Designing a nanobody against a 4,5-dioxygenase

The target is a 4,5-dioxygenase from Bdellovibrionota, possibly just one domain of the protein.

Target sequence: MTPFHAHIYFSENHLPSARLWEKKAKAASLFTFVQLQKTAIGPHRSGMIETHFNEENHESVLKWLNLNREHFSVFIHQDTGDDHRDHTQGIQWLGPEMELDFNFFELIKKRPELRIHG

Starting nanobody: QVQLVESGGGLVQAGDSLRLSCAASGRTLSTYTIAWFRQAPGKEREFVAAIRWSNDITYYADSVRGRFTISKDNAKNTVNLRMNSLKSEDTAIYYCAATFNYFSDTLIKASNALYWGQGTQVTVSS

The site spans helix residues such as His58, Glu59, Leu62 and Lys63, strand residues such as Phe4, Gln78 and Gln92, and loop residues including Glu55, Gly90, Ile91 and Glu97. The nanobody approaches mainly with its third binding loop, CDR3. Numbering is sequential along each chain, not an antibody scheme.

All structures and effects on binding here are a model's predictions, and none has been measured. Each step makes swaps in the baseline, the best nanobody so far.

Step 1. Problem: CDR3's Tyr115 hydrogen-bonds to target Gln78, so what does Y115G do? Solution: It is expected to hurt badly, leaving no reliable pose. Glycine gives up the bond and may also make the loop too flexible.

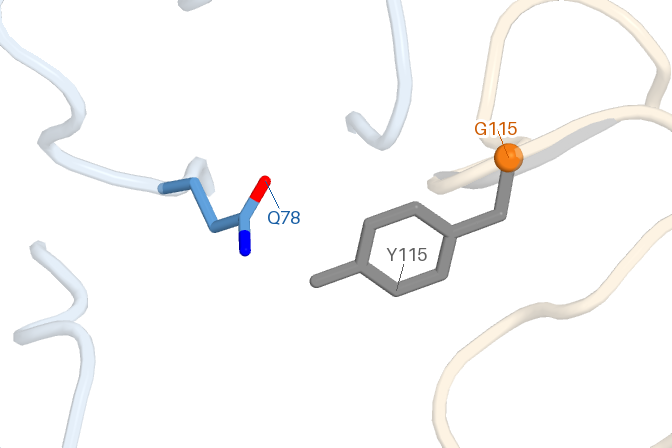
Y115G overlaid on the baseline pose near Gln78, with the old side chain gray, the new orange and target residues blue. The close-ups each come from a single predicted structure, whose polar contacts are dashed; some don't hold up in repeat predictions, and the text doesn't count them.

Step 2. Problem: What about Y32N in CDR1 with N101Q, F103Y and Y115N in CDR3? The two tyrosines hydrogen-bond to target Glu55 and Gln78, while Asn101 and Phe103 graze target Gln92. Solution: The set is predicted to be deleterious, and its placement is uncertain. The short asparagines may not reach the tyrosines' partners.

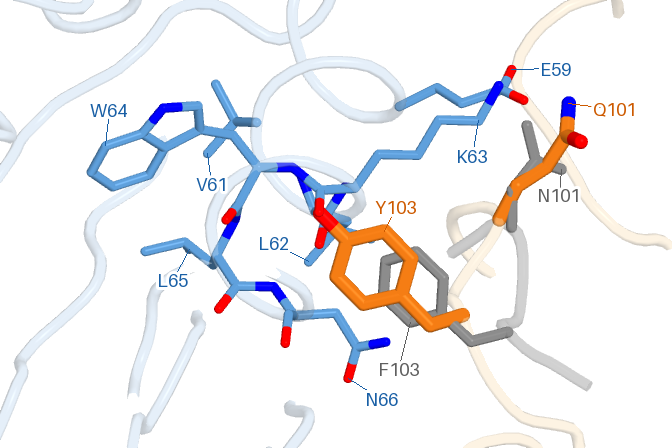
F103Y and N101Q overlaid on the baseline pose near target Glu59, Leu62 and Asn66.

Step 3. Problem: CDR3's Lys109 forms a salt bridge with target Glu97, so how does K109R fare? Solution: It is expected to hurt greatly here, and the model cannot settle on a pose. Arginine keeps the positive charge, so the contacts offer no explanation.

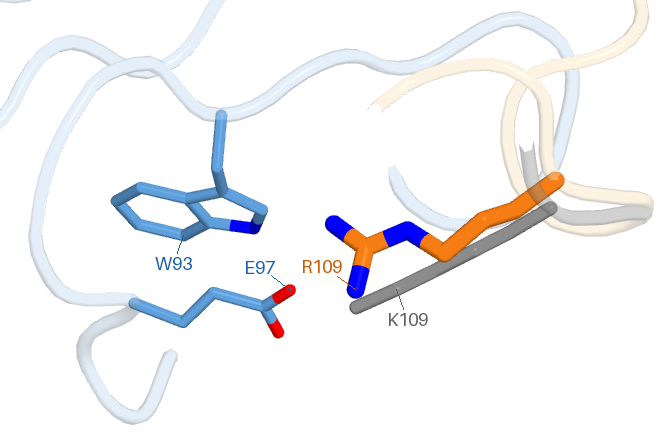
K109R overlaid on the baseline pose near target Trp93 and Glu97.

Step 4. Problem: What follows from T28E, R52Y, S54A and A113L, across all three loops? Thr28 brushes target Glu55, Arg52 brushes target Glu59, Ser54 has no regular partner, and Ala113 pairs backbones with target Gly90. Solution: The combination is predicted to be strongly deleterious, with no dependable pose. Adding an acid and removing a base may suit this acidic patch poorly.

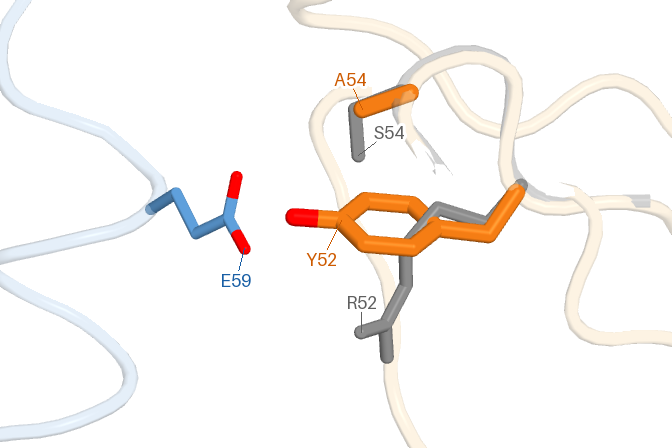
R52Y and S54A overlaid on the baseline pose near target Glu59.

Step 5. Problem: How does CDR3 take N101W, A113V, L114N and Y115K? On the target, Asn101 skims Glu59, Leu62 and Gln92, Ala113 pairs with Gly90, Leu114 rests against Phe4, Gln78 and Gly90, and Tyr115 bonds to Gln78. Solution: Together they are expected to help, and all four enter the baseline. Trp101 packs against target Gln92, and Val113 keeps the backbone pairing. Lys115 finds no lasting partner, but Asn114 takes over the bond to target Gln78. That handover and tryptophan's broad surface may explain the gain.

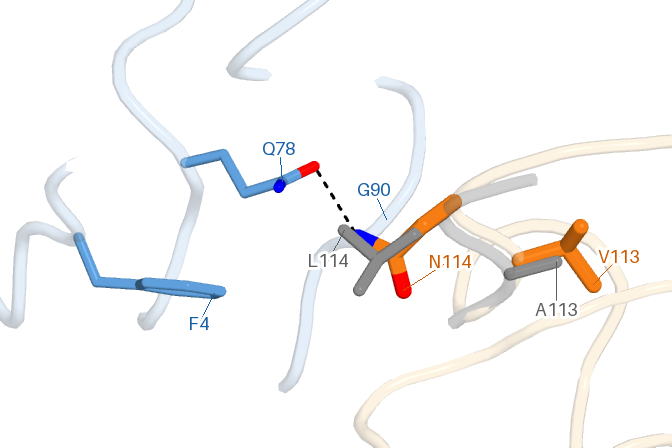
L114N and A113V beside target Phe4, Gln78 and Gly90.

Step 6. Problem: What does T106G do, given that this CDR3 threonine has no consistent target contact? Solution: It is predicted to be highly deleterious, and the pose becomes uncertain. A branched threonine may restrain the loop in a way glycine cannot.

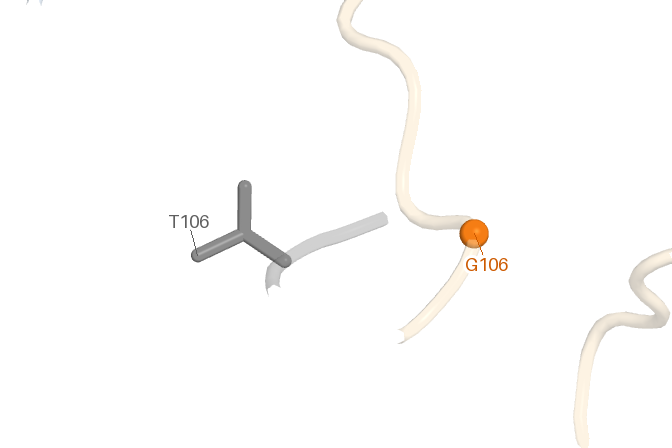
T106G overlaid on the baseline pose, with no target residue close enough to draw.

Step 7. Problem: What if I34M and W101P accompany the reversions V113A and N114L? CDR1's Ile34 has no target partner, while Trp101, Val113 and Asn114 meet target Gln92, Gly90 and Gln78, respectively. Solution: This is expected to hurt. Pro101 lies against target His58, Glu59 and Leu62, and Leu114 regains its old packing. However, Asn114's hydrogen bond goes, as do links from Thr28 and Arg52 to target Glu55 and Glu59. The new packing may not repay these polar losses.

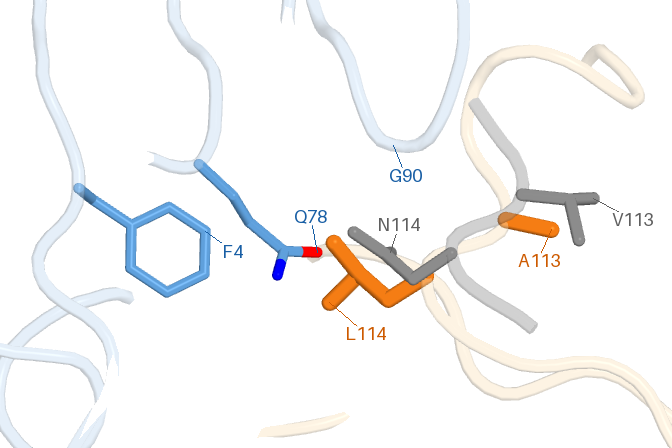
N114L and V113A beside target Phe4, Gln78 and Gly90.

Step 8. Problem: What comes of F100Y, Y102A, N112D and N114Y in CDR3? Phe100 nestles among target Phe4, Glu55, His58 and Gln78, while Tyr102, Asn112 and Asn114 hydrogen-bond to target Glu59, the Ile91 backbone and Gln78. Solution: The set is predicted to be severely deleterious, with no trustworthy pose. Disturbing three hydrogen-bonding side chains at once may be too much.

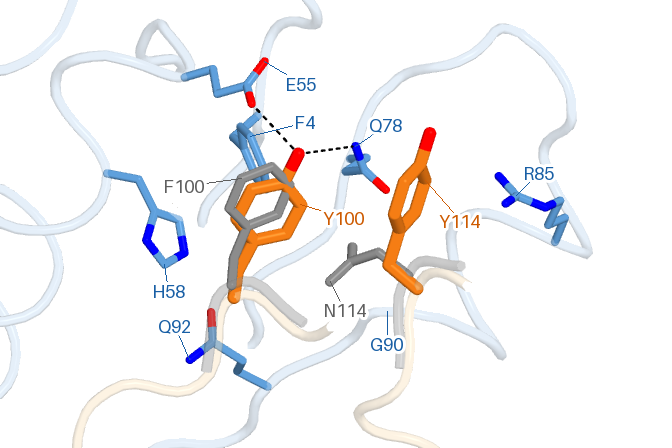
F100Y and N114Y with target Phe4, Glu55, His58, Gln78 and Gly90.

Step 9. Problem: How about N55D, K109R, S111L and K115Y? CDR2's Asn55 and CDR3's Lys115 lack regular partners, Lys109 bridges to target Glu97, and Ser111 pairs backbones with target Gly90 and Ile91. Solution: These swaps are predicted to be beneficial, and all carry forward. Tyr115 again bonds to target Gln78, now alongside Asn114, which plausibly contributes. Leu111 keeps the pairing and offers target Ile91 a greasier neighbor, while Asp55 stays unengaged. Arg109 holds the salt bridge, so the effect of K109R seems to depend on context.

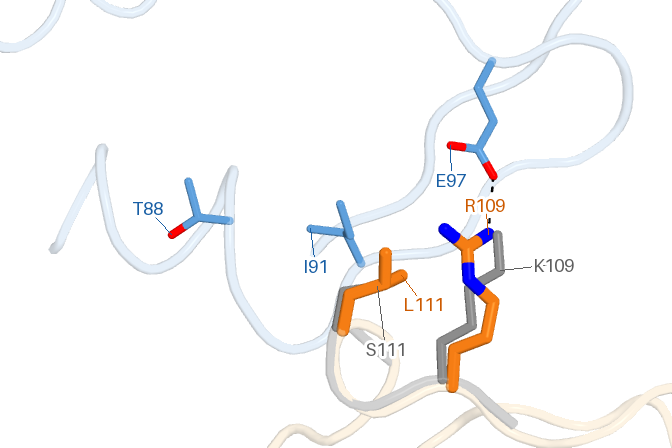
S111L and K109R beside target Thr88, Ile91 and Glu97.

Step 10. Problem: What do F103D, N112L, V113L and Y115T do to CDR3? Phe103 covers target Leu62, Asn66 and Leu94, and the others hydrogen-bond to target Ile91, Gly90 and Gln78, respectively. Solution: They are expected to hurt a great deal, and no clear pose emerges. Aspartate probably sits poorly against leucines, and Leu112 has no side-chain hydrogen bond to offer.

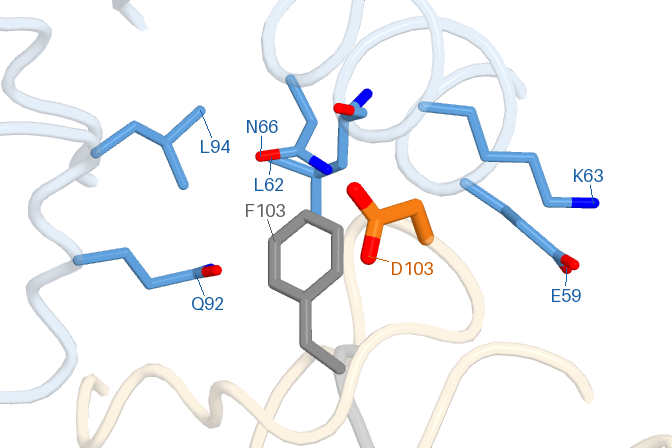
F103D overlaid on the baseline pose near target Leu62, Asn66 and Leu94.

Step 11. Problem: And F100L, Y102F, N114D and Y115R, all in CDR3? Phe100 sits by target Phe4 and His58, Tyr102 hydrogen-bonds to target Glu59 and Lys63, and Asn114 and Tyr115 share target Gln78. Solution: The result is predicted to be strongly deleterious, with the pose unresolved. Losing Phe100's ring while changing both partners of Gln78 could be responsible.

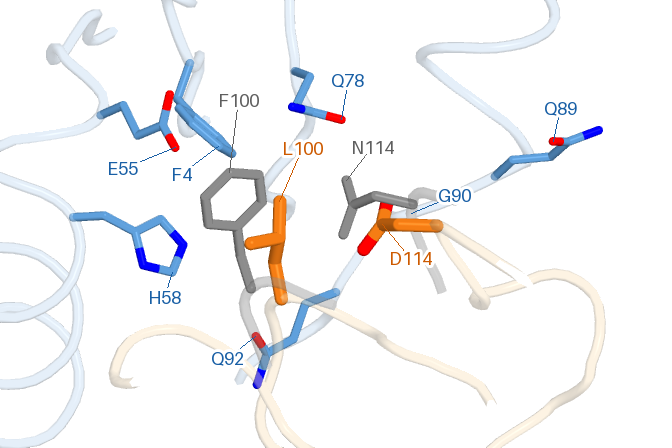
F100L and N114D with target Phe4, His58, Gln78 and Gly90.

Step 12. Problem: Tyr102 both packs against and hydrogen-bonds to target Glu59 and Lys63, so what does Y102H do? Solution: It is expected to help and joins the baseline. His102 packs against and bonds to target Gln92 instead, while Trp101 leaves its packing there to lie against target Glu59 and Leu62, bonding to the glutamate. The smaller ring seems to let the neighbors trade partners for a better fit.

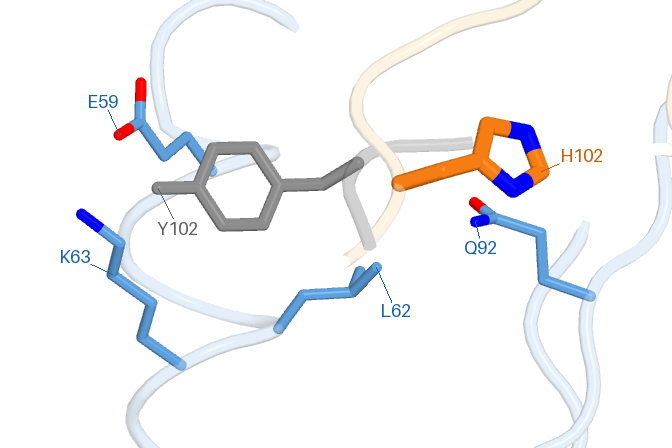
Y102H among target Glu59, Leu62, Lys63 and Gln92.

Step 13. Problem: What happens with R27K, F100Y, W101Q and Y115H? CDR1's Arg27 grazes target Met1, Phe100 adjoins target Phe4 and His58, Trp101 covers target Glu59, Leu62 and Lys63, and Tyr115 bonds to target Gln78. Solution: They are expected to hurt substantially, leaving no credible pose. One suspect is glutamine's inability to match tryptophan's surface.

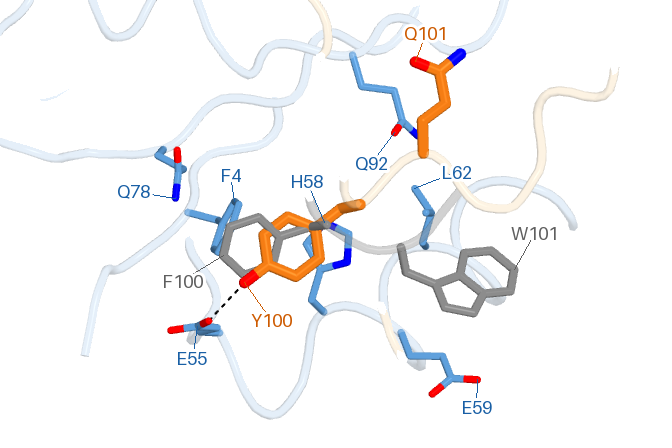
F100Y and W101Q with target Phe4, His58, Glu59 and Leu62.

Step 14. Problem: How do R27K, Y32L, S54R and N114H fare? Arg27, Tyr32 and Ser54 only skim target Met1, Glu55 and Glu59, whereas Asn114 engages target Gln78, Arg85, Gln89 and Gly90. Solution: The group is predicted to be very deleterious, and its placement is unreliable. Histidine may fit poorly in Asn114's network, though the other swaps could matter too.

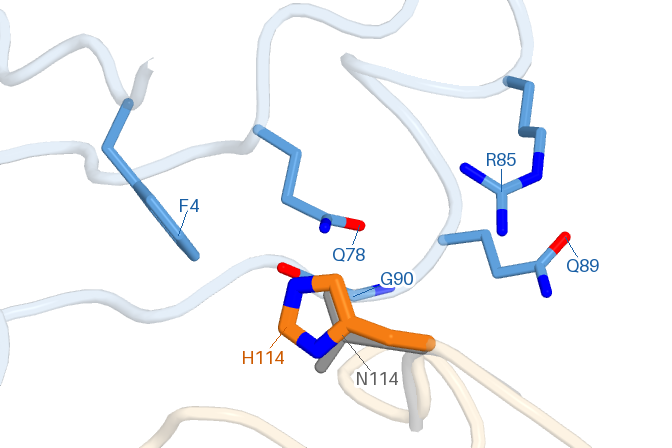
N114H overlaid on the baseline pose near target Gln78, Arg85, Gln89 and Gly90.

Step 15. Problem: What about W101Y, F103N, N112L and N114K? Trp101 and Phe103 share target Leu62 and Lys63, while Asn112 and Asn114 bond to target Ile91 and Gln78. Solution: These are expected to hurt heavily, and the model finds no firm pose. They probably thin the helix packing and disrupt hydrogen bonds at the same time.

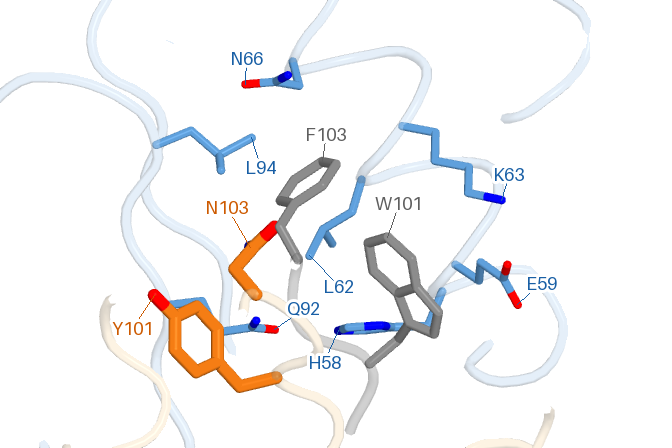
W101Y and F103N overlaid on the baseline pose near target Glu59, Leu62, Lys63 and Asn66.

Step 16. Problem: CDR2's Ser54 only brushes target Glu59, so what does S54Y do? Solution: It is predicted to be strongly deleterious. Tyr54 packs against and hydrogen-bonds to target Glu59, but Trp101 loses its bond there and its packing against that residue and Leu62. The new contact apparently displaces a more valuable one.

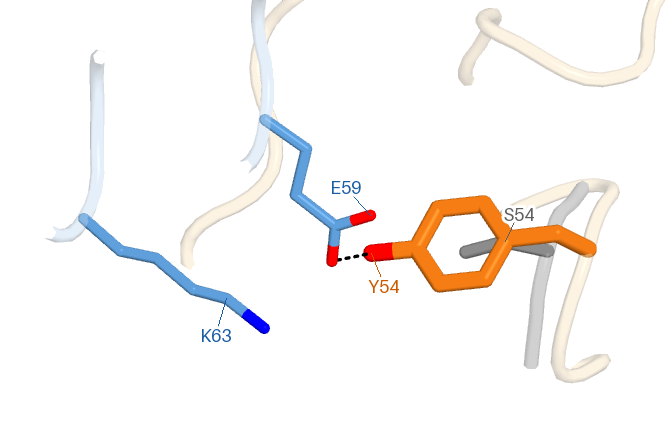
S54Y beside target Glu59 and Lys63.

Step 17. Problem: What is the effect of R27K, F100Y, L111M and Y115L? Arg27 skims target Met1, Leu111 lies against target Ile91, and Phe100 and Tyr115 both touch target Gln78. Solution: The set is expected to hurt. Met111 preserves the backbone pairing and Tyr100 gains a hydrogen bond to target Glu55, but neither Tyr100 nor Leu115 holds target Gln78. Asn114 also loses contact with target Gln89 and Gly90, so loosening in this corner is a plausible cause.

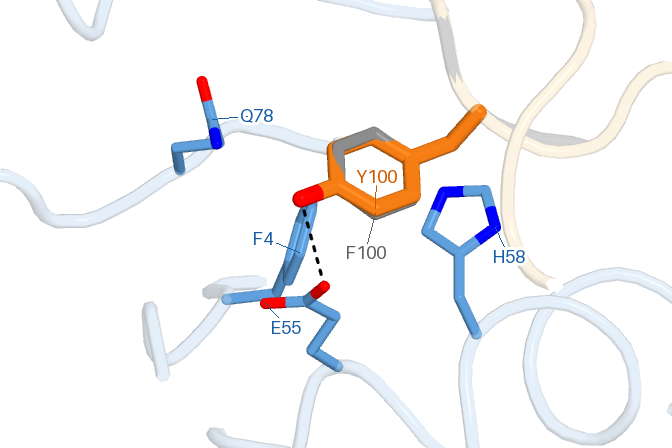
F100Y among target Phe4, Glu55, His58 and Gln78.

The best design comes from step 12 and is predicted to bind far better than the start, with a confidently modelled interface. It carries N55D, N101W, Y102H, K109R, S111L, A113V and L114N.

Final nanobody: QVQLVESGGGLVQAGDSLRLSCAASGRTLSTYTIAWFRQAPGKEREFVAAIRWSDDITYYADSVRGRFTISKDNAKNTVNLRMNSLKSEDTAIYYCAATFWHFSDTLIRALNVNYWGQGTQVTVSS

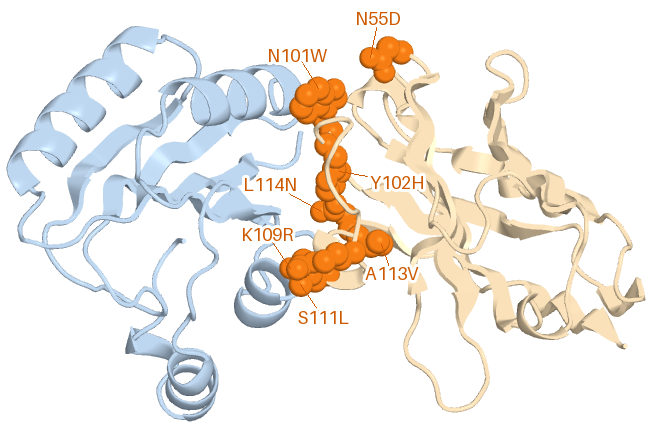
The final complex, with the target pale blue, the nanobody pale orange and changed side chains as orange spheres.

For this target, the predictions favor an interface carried by two stretches of CDR3. The first is aromatic: Phe100 against target Phe4 and His58, Trp101 and Phe103 along the helix around target Leu62, and the smaller, polar His102 at target Gln92. In the second, Leu111 and Val113 pair backbones with the target's Gly90 and Ile91 segment, Asn112 bonds to that backbone, and Asn114 and Tyr115 bond to target Gln78. A positive side chain at nanobody position 109 meets target Glu97, with the choice of lysine or arginine depending on context.

The predictions argue against glycine at nanobody positions 106 and 115, a bulky ring at 54 that competes with Trp101, and leaving target Gln78 without a hydrogen-bond partner. Most other preferences come from grouped swaps, so they are less certain.